Nanobody design against UPF0102 protein A2Y95_13105

The starting design is a 117-residue nanobody (VHH) that sits with its CDR2 and CDR3 across a helix and the neighboring loops of its target, the bacterial UPF0102 protein A2Y95_13105. All structures and binding outcomes here are predictions drawn from a modeled interface, not measurements.

Target sequence: MRRRTGATGEALARRALEREGYRVLSCNYRCRYGEVDLVAEERGIIAFVEVKTRRGGAFGLPALAVTRAKRGRMIRVALHYLATNRLTGVTARFDVVSVIASSEGWKVEILRNAFSVEEGG

Starting design: QVQLQESGGGLVQAGGSLRLSCAASGSISSFNYLGWYRQAPGKQRELVAVIILGEIDYADSVKGRFTISRDNAKNTVYLQMDSLRPEDTAVYYCNAARLGYVYYDYWGQGTQVTVSS

Folding the sequences together gives this model.
Amino acid sequence: MRRRTGATGEALARRALEREGYRVLSCNYRCRYGEVDLVAEERGIIAFVEVKTRRGGAFGLPALAVTRAKRGRMIRVALHYLATNRLTGVTARFDVVSVIASSEGWKVEILRNAFSVEEGG
Amino acid sequence: QVQLQESGGGLVQAGGSLRLSCAASGSISSFNYLGWYRQAPGKQRELVAVIILGEIDYADSVKGRFTISRDNAKNTVYLQMDSLRPEDTAVYYCNAARLGYVYYDYWGQGTQVTVSS
């Protein structure tokens, strides 16, 4: 039932992002540090996007949370993308797109700035 | 505006060792990416070793022979190179990057390492 690739969920997320003015730069970006579902640009900001599919009726914002381990992987992938594309001086952001299945179809919600890079020692 | 300066390169016989240093003109404690790259004549620049979000990674070709480390108090990144081979001959570059809201990176000028057979 739930897709391994999340292909339908990612397609829905892409369409929603494009409707909101994002330009998708890469789908399923992979490198040695992990993967990110979408890389997109919105008004000069590069967004690294996690797509989450869930069933309707779920409570609260915790269902949209990105785990600490996943956040670390996404930040490493973002560093690799930015370095590889020589994007010094660019603002970057981490977004979540929630794709919610319900009896009435699919709802897609965009959470901008779902988490920030935390500096650790 | 952080400046990076590599040192410690030179000529060494195969099997020998060198230690490269990369001195930063400012604090490196806020950088979440510190790395060494190399470029041999006619080849693309390749990653050799990196400290990324505090975790260390190496190119397969140098694993077990090279060691990256950092000293935040001295604002210096090191590359200890042991069991050197002629194939390690290259210009070695230090790279430092930080991602907060804005991504910045900095590069050194490079230091030549030549490994003779």

Numbering is sequential along each chain and follows no antibody scheme. In CDR2, Ile52 and Leu53 together cover target Ile75, Arg76 and Leu79 on the helix, while binder Glu55 and Asp57 form salt bridges with target Arg76 and Arg32, respectively. Binder Tyr33, in CDR1, also rests on target Leu79. The target has a Tyr33 of its own, which lies against binder Ile52.

In CDR3, Leu99 meets a hydrophobic patch of target Leu79, Leu82, Phe94 and Val117. Binder Tyr103 lies against target Leu79, Leu82, Ala83, Leu87 and Thr88, and the CDR3 backbone hydrogen bonds with the target backbone at Gly89, Val90 and Ala92. Each candidate is made from the best design so far, called the template.

Candidate 1. With L53D and L99I, the binder is expected to bind far less tightly than the template. Both original leucines contact the target helix, and binder Leu99 also reaches target Phe94 and Val117. The candidate has no reliable placement, so its contacts are unknown. A charge beside target Ile75 and a β-branched side chain in the hydrophobic patch could each spoil the fit. The starting design remains the template.

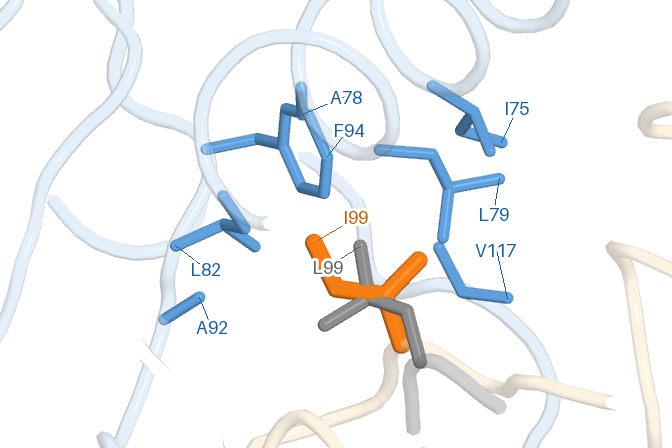
L99I near target Leu79, Leu82, Phe94 and Val117, with the old side chain in gray, the new one in orange and target residues in blue. These views use one predicted model apiece and draw its polar contacts as dashes; the discussion ignores those that don't recur across predictions.

Candidate 2. L53I, Y58W and Y103G together are a probable large impairment. In the template, binder Leu53 lies on the helix, binder Tyr58 makes a backbone hydrogen bond to target Arg32, and binder Tyr103 bridges the helix and the loop after it. No dependable bound arrangement emerges for the candidate. Removing the whole ring at position 103 is a plausible cause, though the substitutions are not tested apart. None is kept.

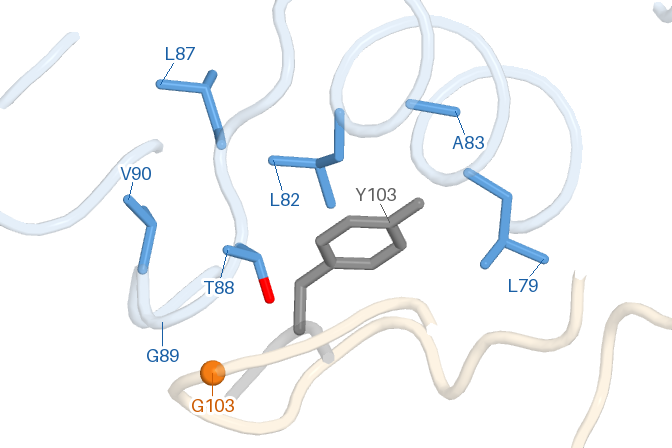
Y103G, laid onto the template's pose, with target Leu79, Leu82, Ala83, Leu87 and Thr88.

Candidate 3. The variant carrying G100Y and Y101G is likely a tighter binder than the template. Binder Gly100 only grazes target Val117, whereas Tyr100 lies against target Val117, Glu118 and Glu119. Binder position 101 holds target Ala92 through a main-chain hydrogen bond, which glycine preserves. The pair appears to move an aromatic ring to a place where it has target surface to cover. This candidate becomes the template.

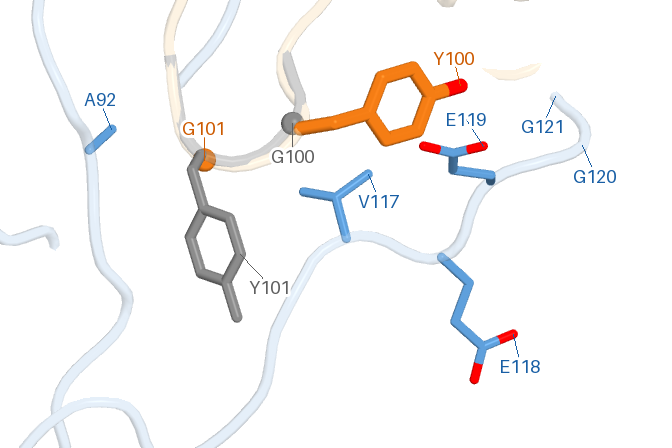
G100Y and Y101G with target Ala92, Val117, Glu118 and Glu119.

Candidate 4. With D57L and Y103Q, binding is expected to be much weaker. In the template, binder Asp57 touches target Arg32 and Tyr33 and pairs with the arginine's charge, which leucine cannot do. Glutamine at binder position 103 offers a flexible polar chain to a largely hydrophobic site. Either could matter, but the candidate's position is too uncertain to show new contacts, and the template stands.

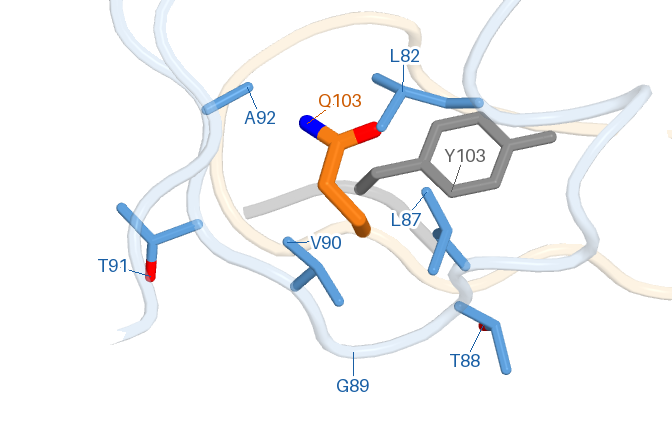
Y103Q, superimposed on the template's pose, with target Leu82, Leu87, Thr88, Gly89 and Val90.

Candidate 5. N32Q, L53I and D57S amount to a probable improvement. Binder Gln32 rests on target Leu79, as the asparagine does. Binder Ile53 keeps the leucine's contacts with target Ile75 and Arg76 and exchanges Gly72 for Leu79. Binder Ser57 gives up the salt bridge but stays against target Arg32 and hydrogen bonds to target Tyr33. Binder Tyr33 also gains contact with target Ala83. Better helix packing and the new hydrogen bond may both contribute, and all three substitutions enter the template.

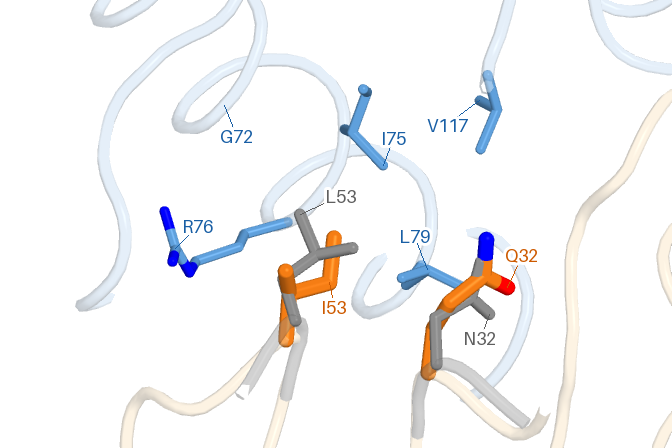
L53I and N32Q with target Gly72, Ile75, Arg76 and Leu79.

Candidate 6. The L99V, Y103S variant is likely far looser than the template. Binder Leu99 contacts target Leu82, Ala92, Phe94 and Val117 in the template, sharing Leu82 with binder Tyr103. The candidate cannot be placed with confidence. Shortening both side chains presumably leaves much of this hydrophobic surface uncovered, and neither substitution is carried forward.

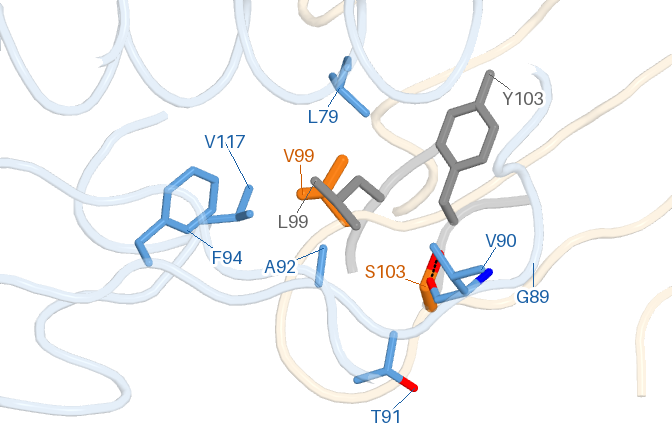
Y103S and L99V with target Leu79, Val90, Ala92, Phe94 and Val117.

Candidate 7. With S30N, E55Q and Y58F, the binder is expected to bind about as tightly as before. Binder position 30 only brushes target Glu119 with either side chain. Binder Gln55 replaces the salt bridge to target Arg76 with a hydrogen bond and adds contact with target Tyr33. Binder Phe58 makes a backbone hydrogen bond to target Arg32, which the tyrosine scarcely reaches. The charge at position 55 seems dispensable in this combination. The template is unchanged.

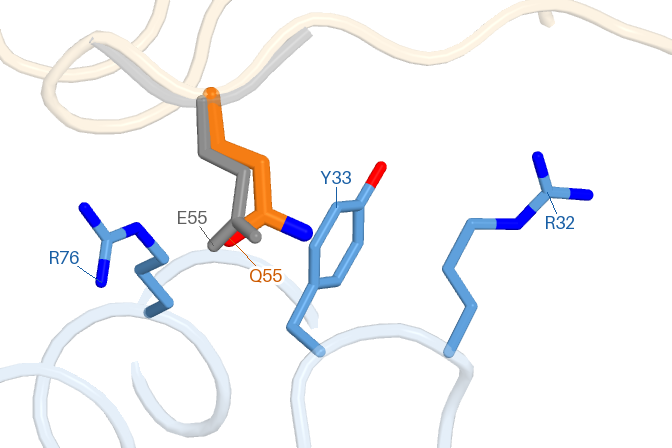
E55Q with target Arg32, Tyr33 and Arg76.

Candidate 8. S57K with Y104L is a probable severe impairment. Binder Lys57 contacts target Arg32 and Tyr33, but it loses the serine's hydrogen bond and brings a positive charge toward an arginine. Binder Tyr104 rests on target Gly89, whereas Leu104 only skims Thr88 and Gly89. Binder Tyr33 also comes off target Leu79. The cost may arise at either site, and the candidate is dropped.

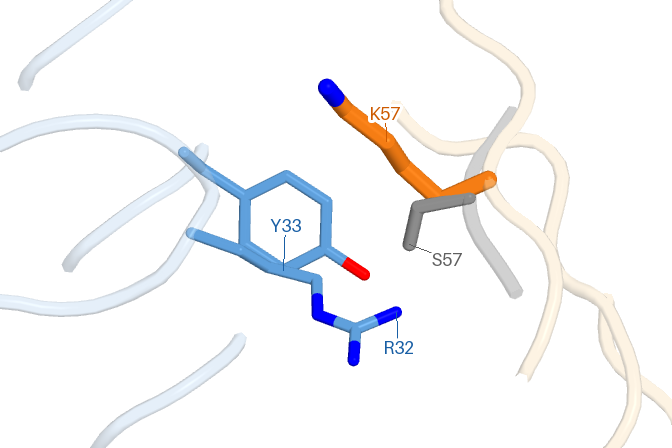
S57K with target Arg32 and Tyr33.

Candidate 9. The variant with I53Y and Y104S likely binds far more loosely than the template. Tyrosine may be too bulky for the spot that binder Ile53 occupies among target Ile75, Arg76 and Leu79, and serine removes the ring from binder position 104 beside target Gly89. Without a trustworthy model of the bound candidate, neither explanation can be checked. The template stays.

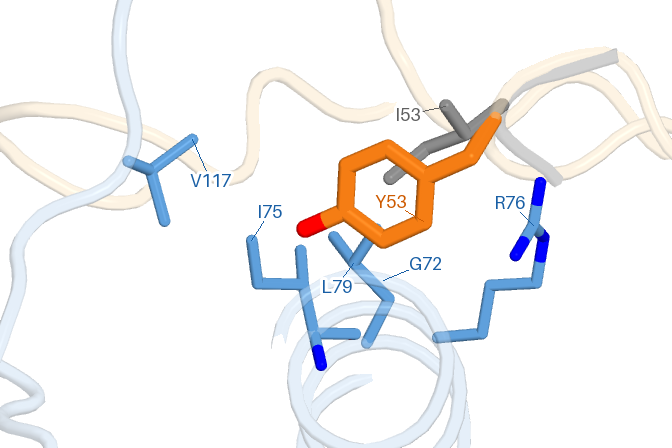
I53Y, laid onto the template's pose, with target Gly72, Ile75, Arg76 and Leu79.

Candidate 10. With V102F and Y103W, the binder is expected to bind less tightly. Binder Phe102 reaches only target Gly89, as valine does. Binder Trp103 stays on the helix and leans on target Val90, but loses Leu87, Thr88 and the backbone hydrogen bond to Gly89. Elsewhere, binder Leu99 gains target Leu79, while binder Ile53 leaves target Ile75 and binder Tyr100 leaves target Val117 and Glu119. The larger rings may shift the whole nanobody, and they are not kept.

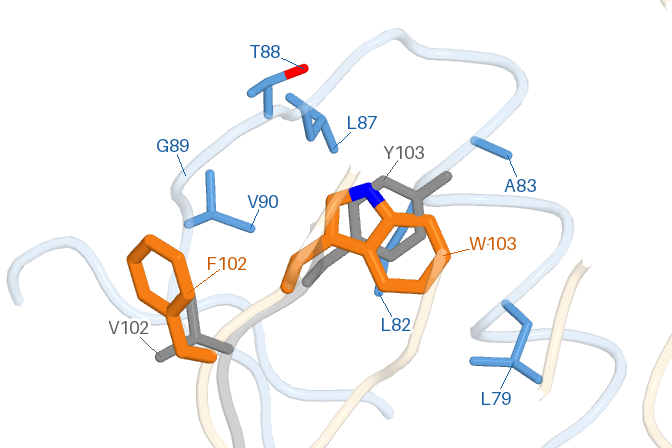
Y103W and V102F with target Leu79, Leu82, Ala83 and the loop from Leu87 to Val90.

Candidate 11. V50I and Y103F are a probable impairment. Binder Ile50 settles against target Tyr33, which valine hardly touches. Binder Phe103 retains the tyrosine's contacts, and binder Leu99 gains target Leu79. The contacts therefore do not explain the result, which could stem from the missing hydroxyl or the added bulk at position 50. The template is retained.

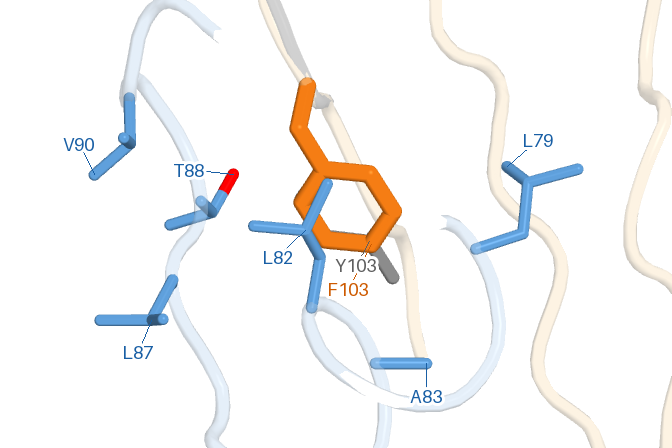
Y103F with target Leu79, Leu82, Ala83, Leu87, Thr88 and Val90.

Candidate 12. The V50W, Y58Q variant is likely much looser than the template. Binder Trp50 turns a marginal contact into packing against target Arg32 and a hydrogen bond to target Tyr33, while binder position 58 stays at the fringe. Binder Ile52 gains target His80 but loses its backbone hydrogen bond to Arg76, and binder Tyr33 loses target Leu79. The large indole may make its own contacts at the expense of the seating on the helix. Neither substitution is adopted.

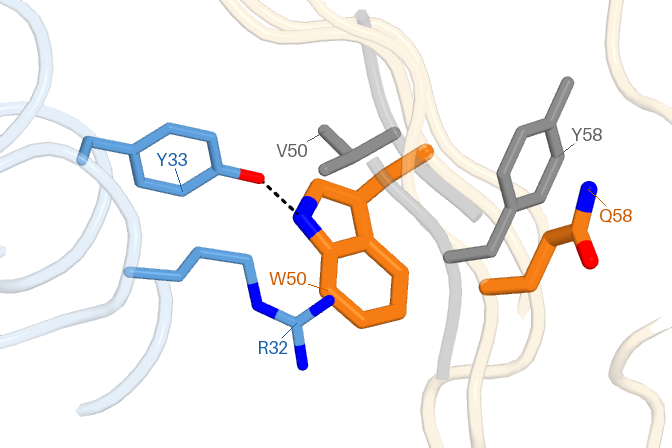
V50W and Y58Q with target Arg32 and Tyr33.

Candidate 13. With S30D, Y33W and I53F, weaker binding is expected. Binder Asp30 loses the serine's faint contact with target Glu119, perhaps through charge repulsion. Binder Trp33 adds target Tyr33 and His80 to its contacts, and binder Tyr103 gains a hydrogen bond to the backbone of target Ala83. Binder Phe53 covers the same residues as isoleucine, but target Arg76 loses its backbone hydrogen bonds with binder positions 52 and 53 and its packing with Glu55. Binder Gln32 also leaves target Leu79. The extra bulk seems to ease CDR2 away from the arginine, and the template stands.

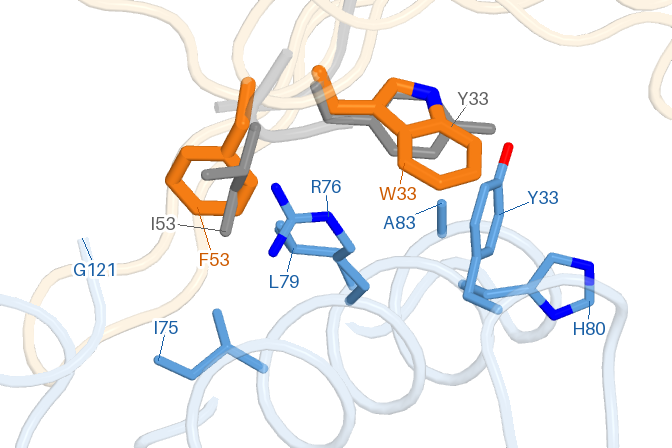
I53F and Y33W with target Tyr33, Ile75, Arg76, Leu79, His80 and Ala83.

Candidate 14. V102T with D105E is a probable improvement. Binder Thr102, similar in shape to valine, stays on target Gly89 and adds a hydrogen bond to Thr91. Binder Glu105 keeps the backbone hydrogen bond to target Thr88, trades the aspartate's other bond there for packing, and forms a salt bridge with target Arg86, presumably helped by its extra methylene. Binder Tyr37 now hydrogen bonds to the same arginine, although binder Tyr33 loses target Leu79. Both substitutions join the template.

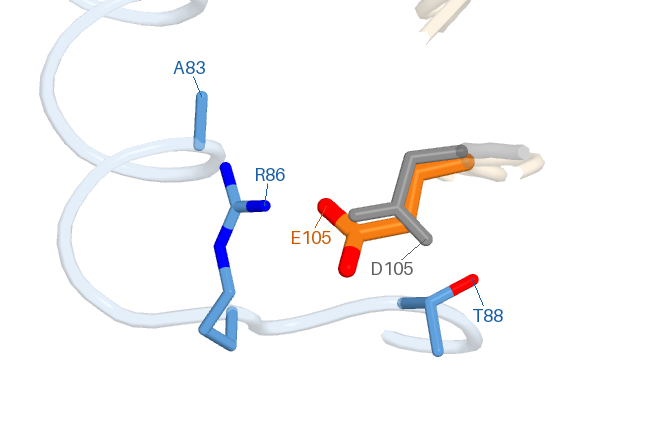
D105E with target Ala83, Arg86 and Thr88.

Candidate 15. The variant combining Y58V, Y100F and E105I is likely far looser than the template. Binder Ile105 touches target Ala83 but cannot form the salt bridge to Arg86, which also loses its bond with binder Tyr37. Binder Phe100 no longer reaches target Glu119. Binder Val58 gains a backbone hydrogen bond to target Arg32, and binder Tyr33 gains target Leu79 and His80, while binder Glu55 and Ser57 lose packing on target Tyr33 and Arg32, respectively. The lost bonds to target Arg86 may account for part of the drop. The candidate is set aside.

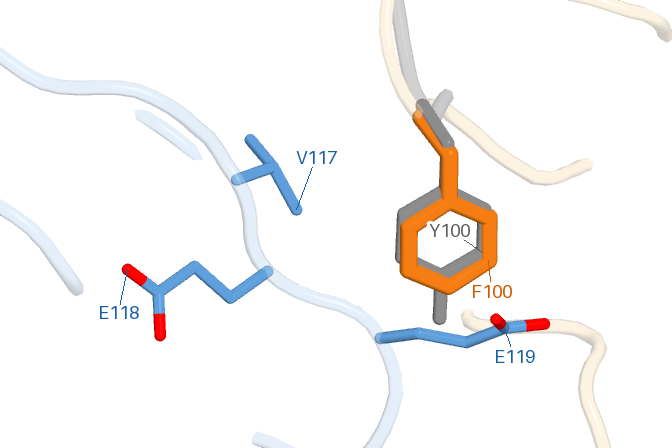
Y100F with target Val117, Glu118 and Glu119.

Candidate 16. With I53D and S57F, the binder is expected to bind far less tightly. Binder Asp53 touches only target Arg76, giving up Ile75 and Leu79 without forming a salt bridge, and binder positions 52 and 53 lose their backbone hydrogen bonds to that arginine. Binder Phe57 lies on target Tyr33 without the serine's hydrogen bond, and binder Tyr37 loses target Arg86. New contacts from binder Val50 and Tyr58 to target Tyr33 and Arg32 apparently do not compensate. This part of the helix seems to suit a hydrophobic partner despite its arginine. The template is unchanged.

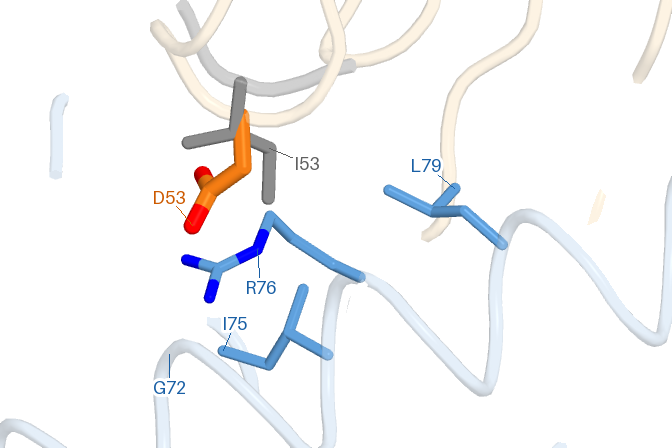
I53D with target Gly72, Ile75, Arg76 and Leu79.

The best design overall is candidate 14, which carries N32Q, L53I, D57S, G100Y, Y101G, V102T and D105E. It is predicted to bind far better than the starting design, and its interface is modeled with confidence.

Final design: QVQLQESGGGLVQAGGSLRLSCAASGSISSFQYLGWYRQAPGKQRELVAVIIIGEISYADSVKGRFTISRDNAKNTVYLQMDSLRPEDTAVYYCNAARLYGTYYEYWGQGTQVTVSS

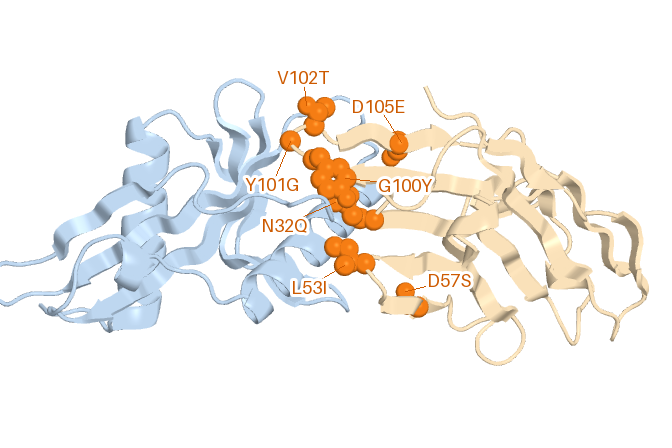
The whole final complex, with the target in pale blue, the binder in pale orange and side chains that differ from the start as orange spheres.

The predictions favor a binder that covers the hydrophobic surface around target Leu79 and Leu82 and makes polar contacts at its edges. Because every candidate combines substitutions, preferences at single positions are inferences. Binder Ile52, Ile53, Leu99 and Tyr103 carry the center, with mid-sized aliphatic side chains at the first three and tyrosine at the last. The CDR3 backbone pairs with target Gly89, Val90 and Ala92, and glycine suffices at binder position 101.

At the edges, the favored binder has a small hydrogen-bonding serine at 57, tyrosines at 100 and 104, a threonine at 102 facing target Thr91, and a glutamate at 105 that reaches target Arg86. Its position 55 appears to accept glutamate or glutamine. The predictions disfavor binders that replace Tyr103, especially with a nonaromatic residue, and those with aspartate or an aromatic ring at 53, a β-branched residue at 99, added bulk at 50 or 57, or isoleucine at 105.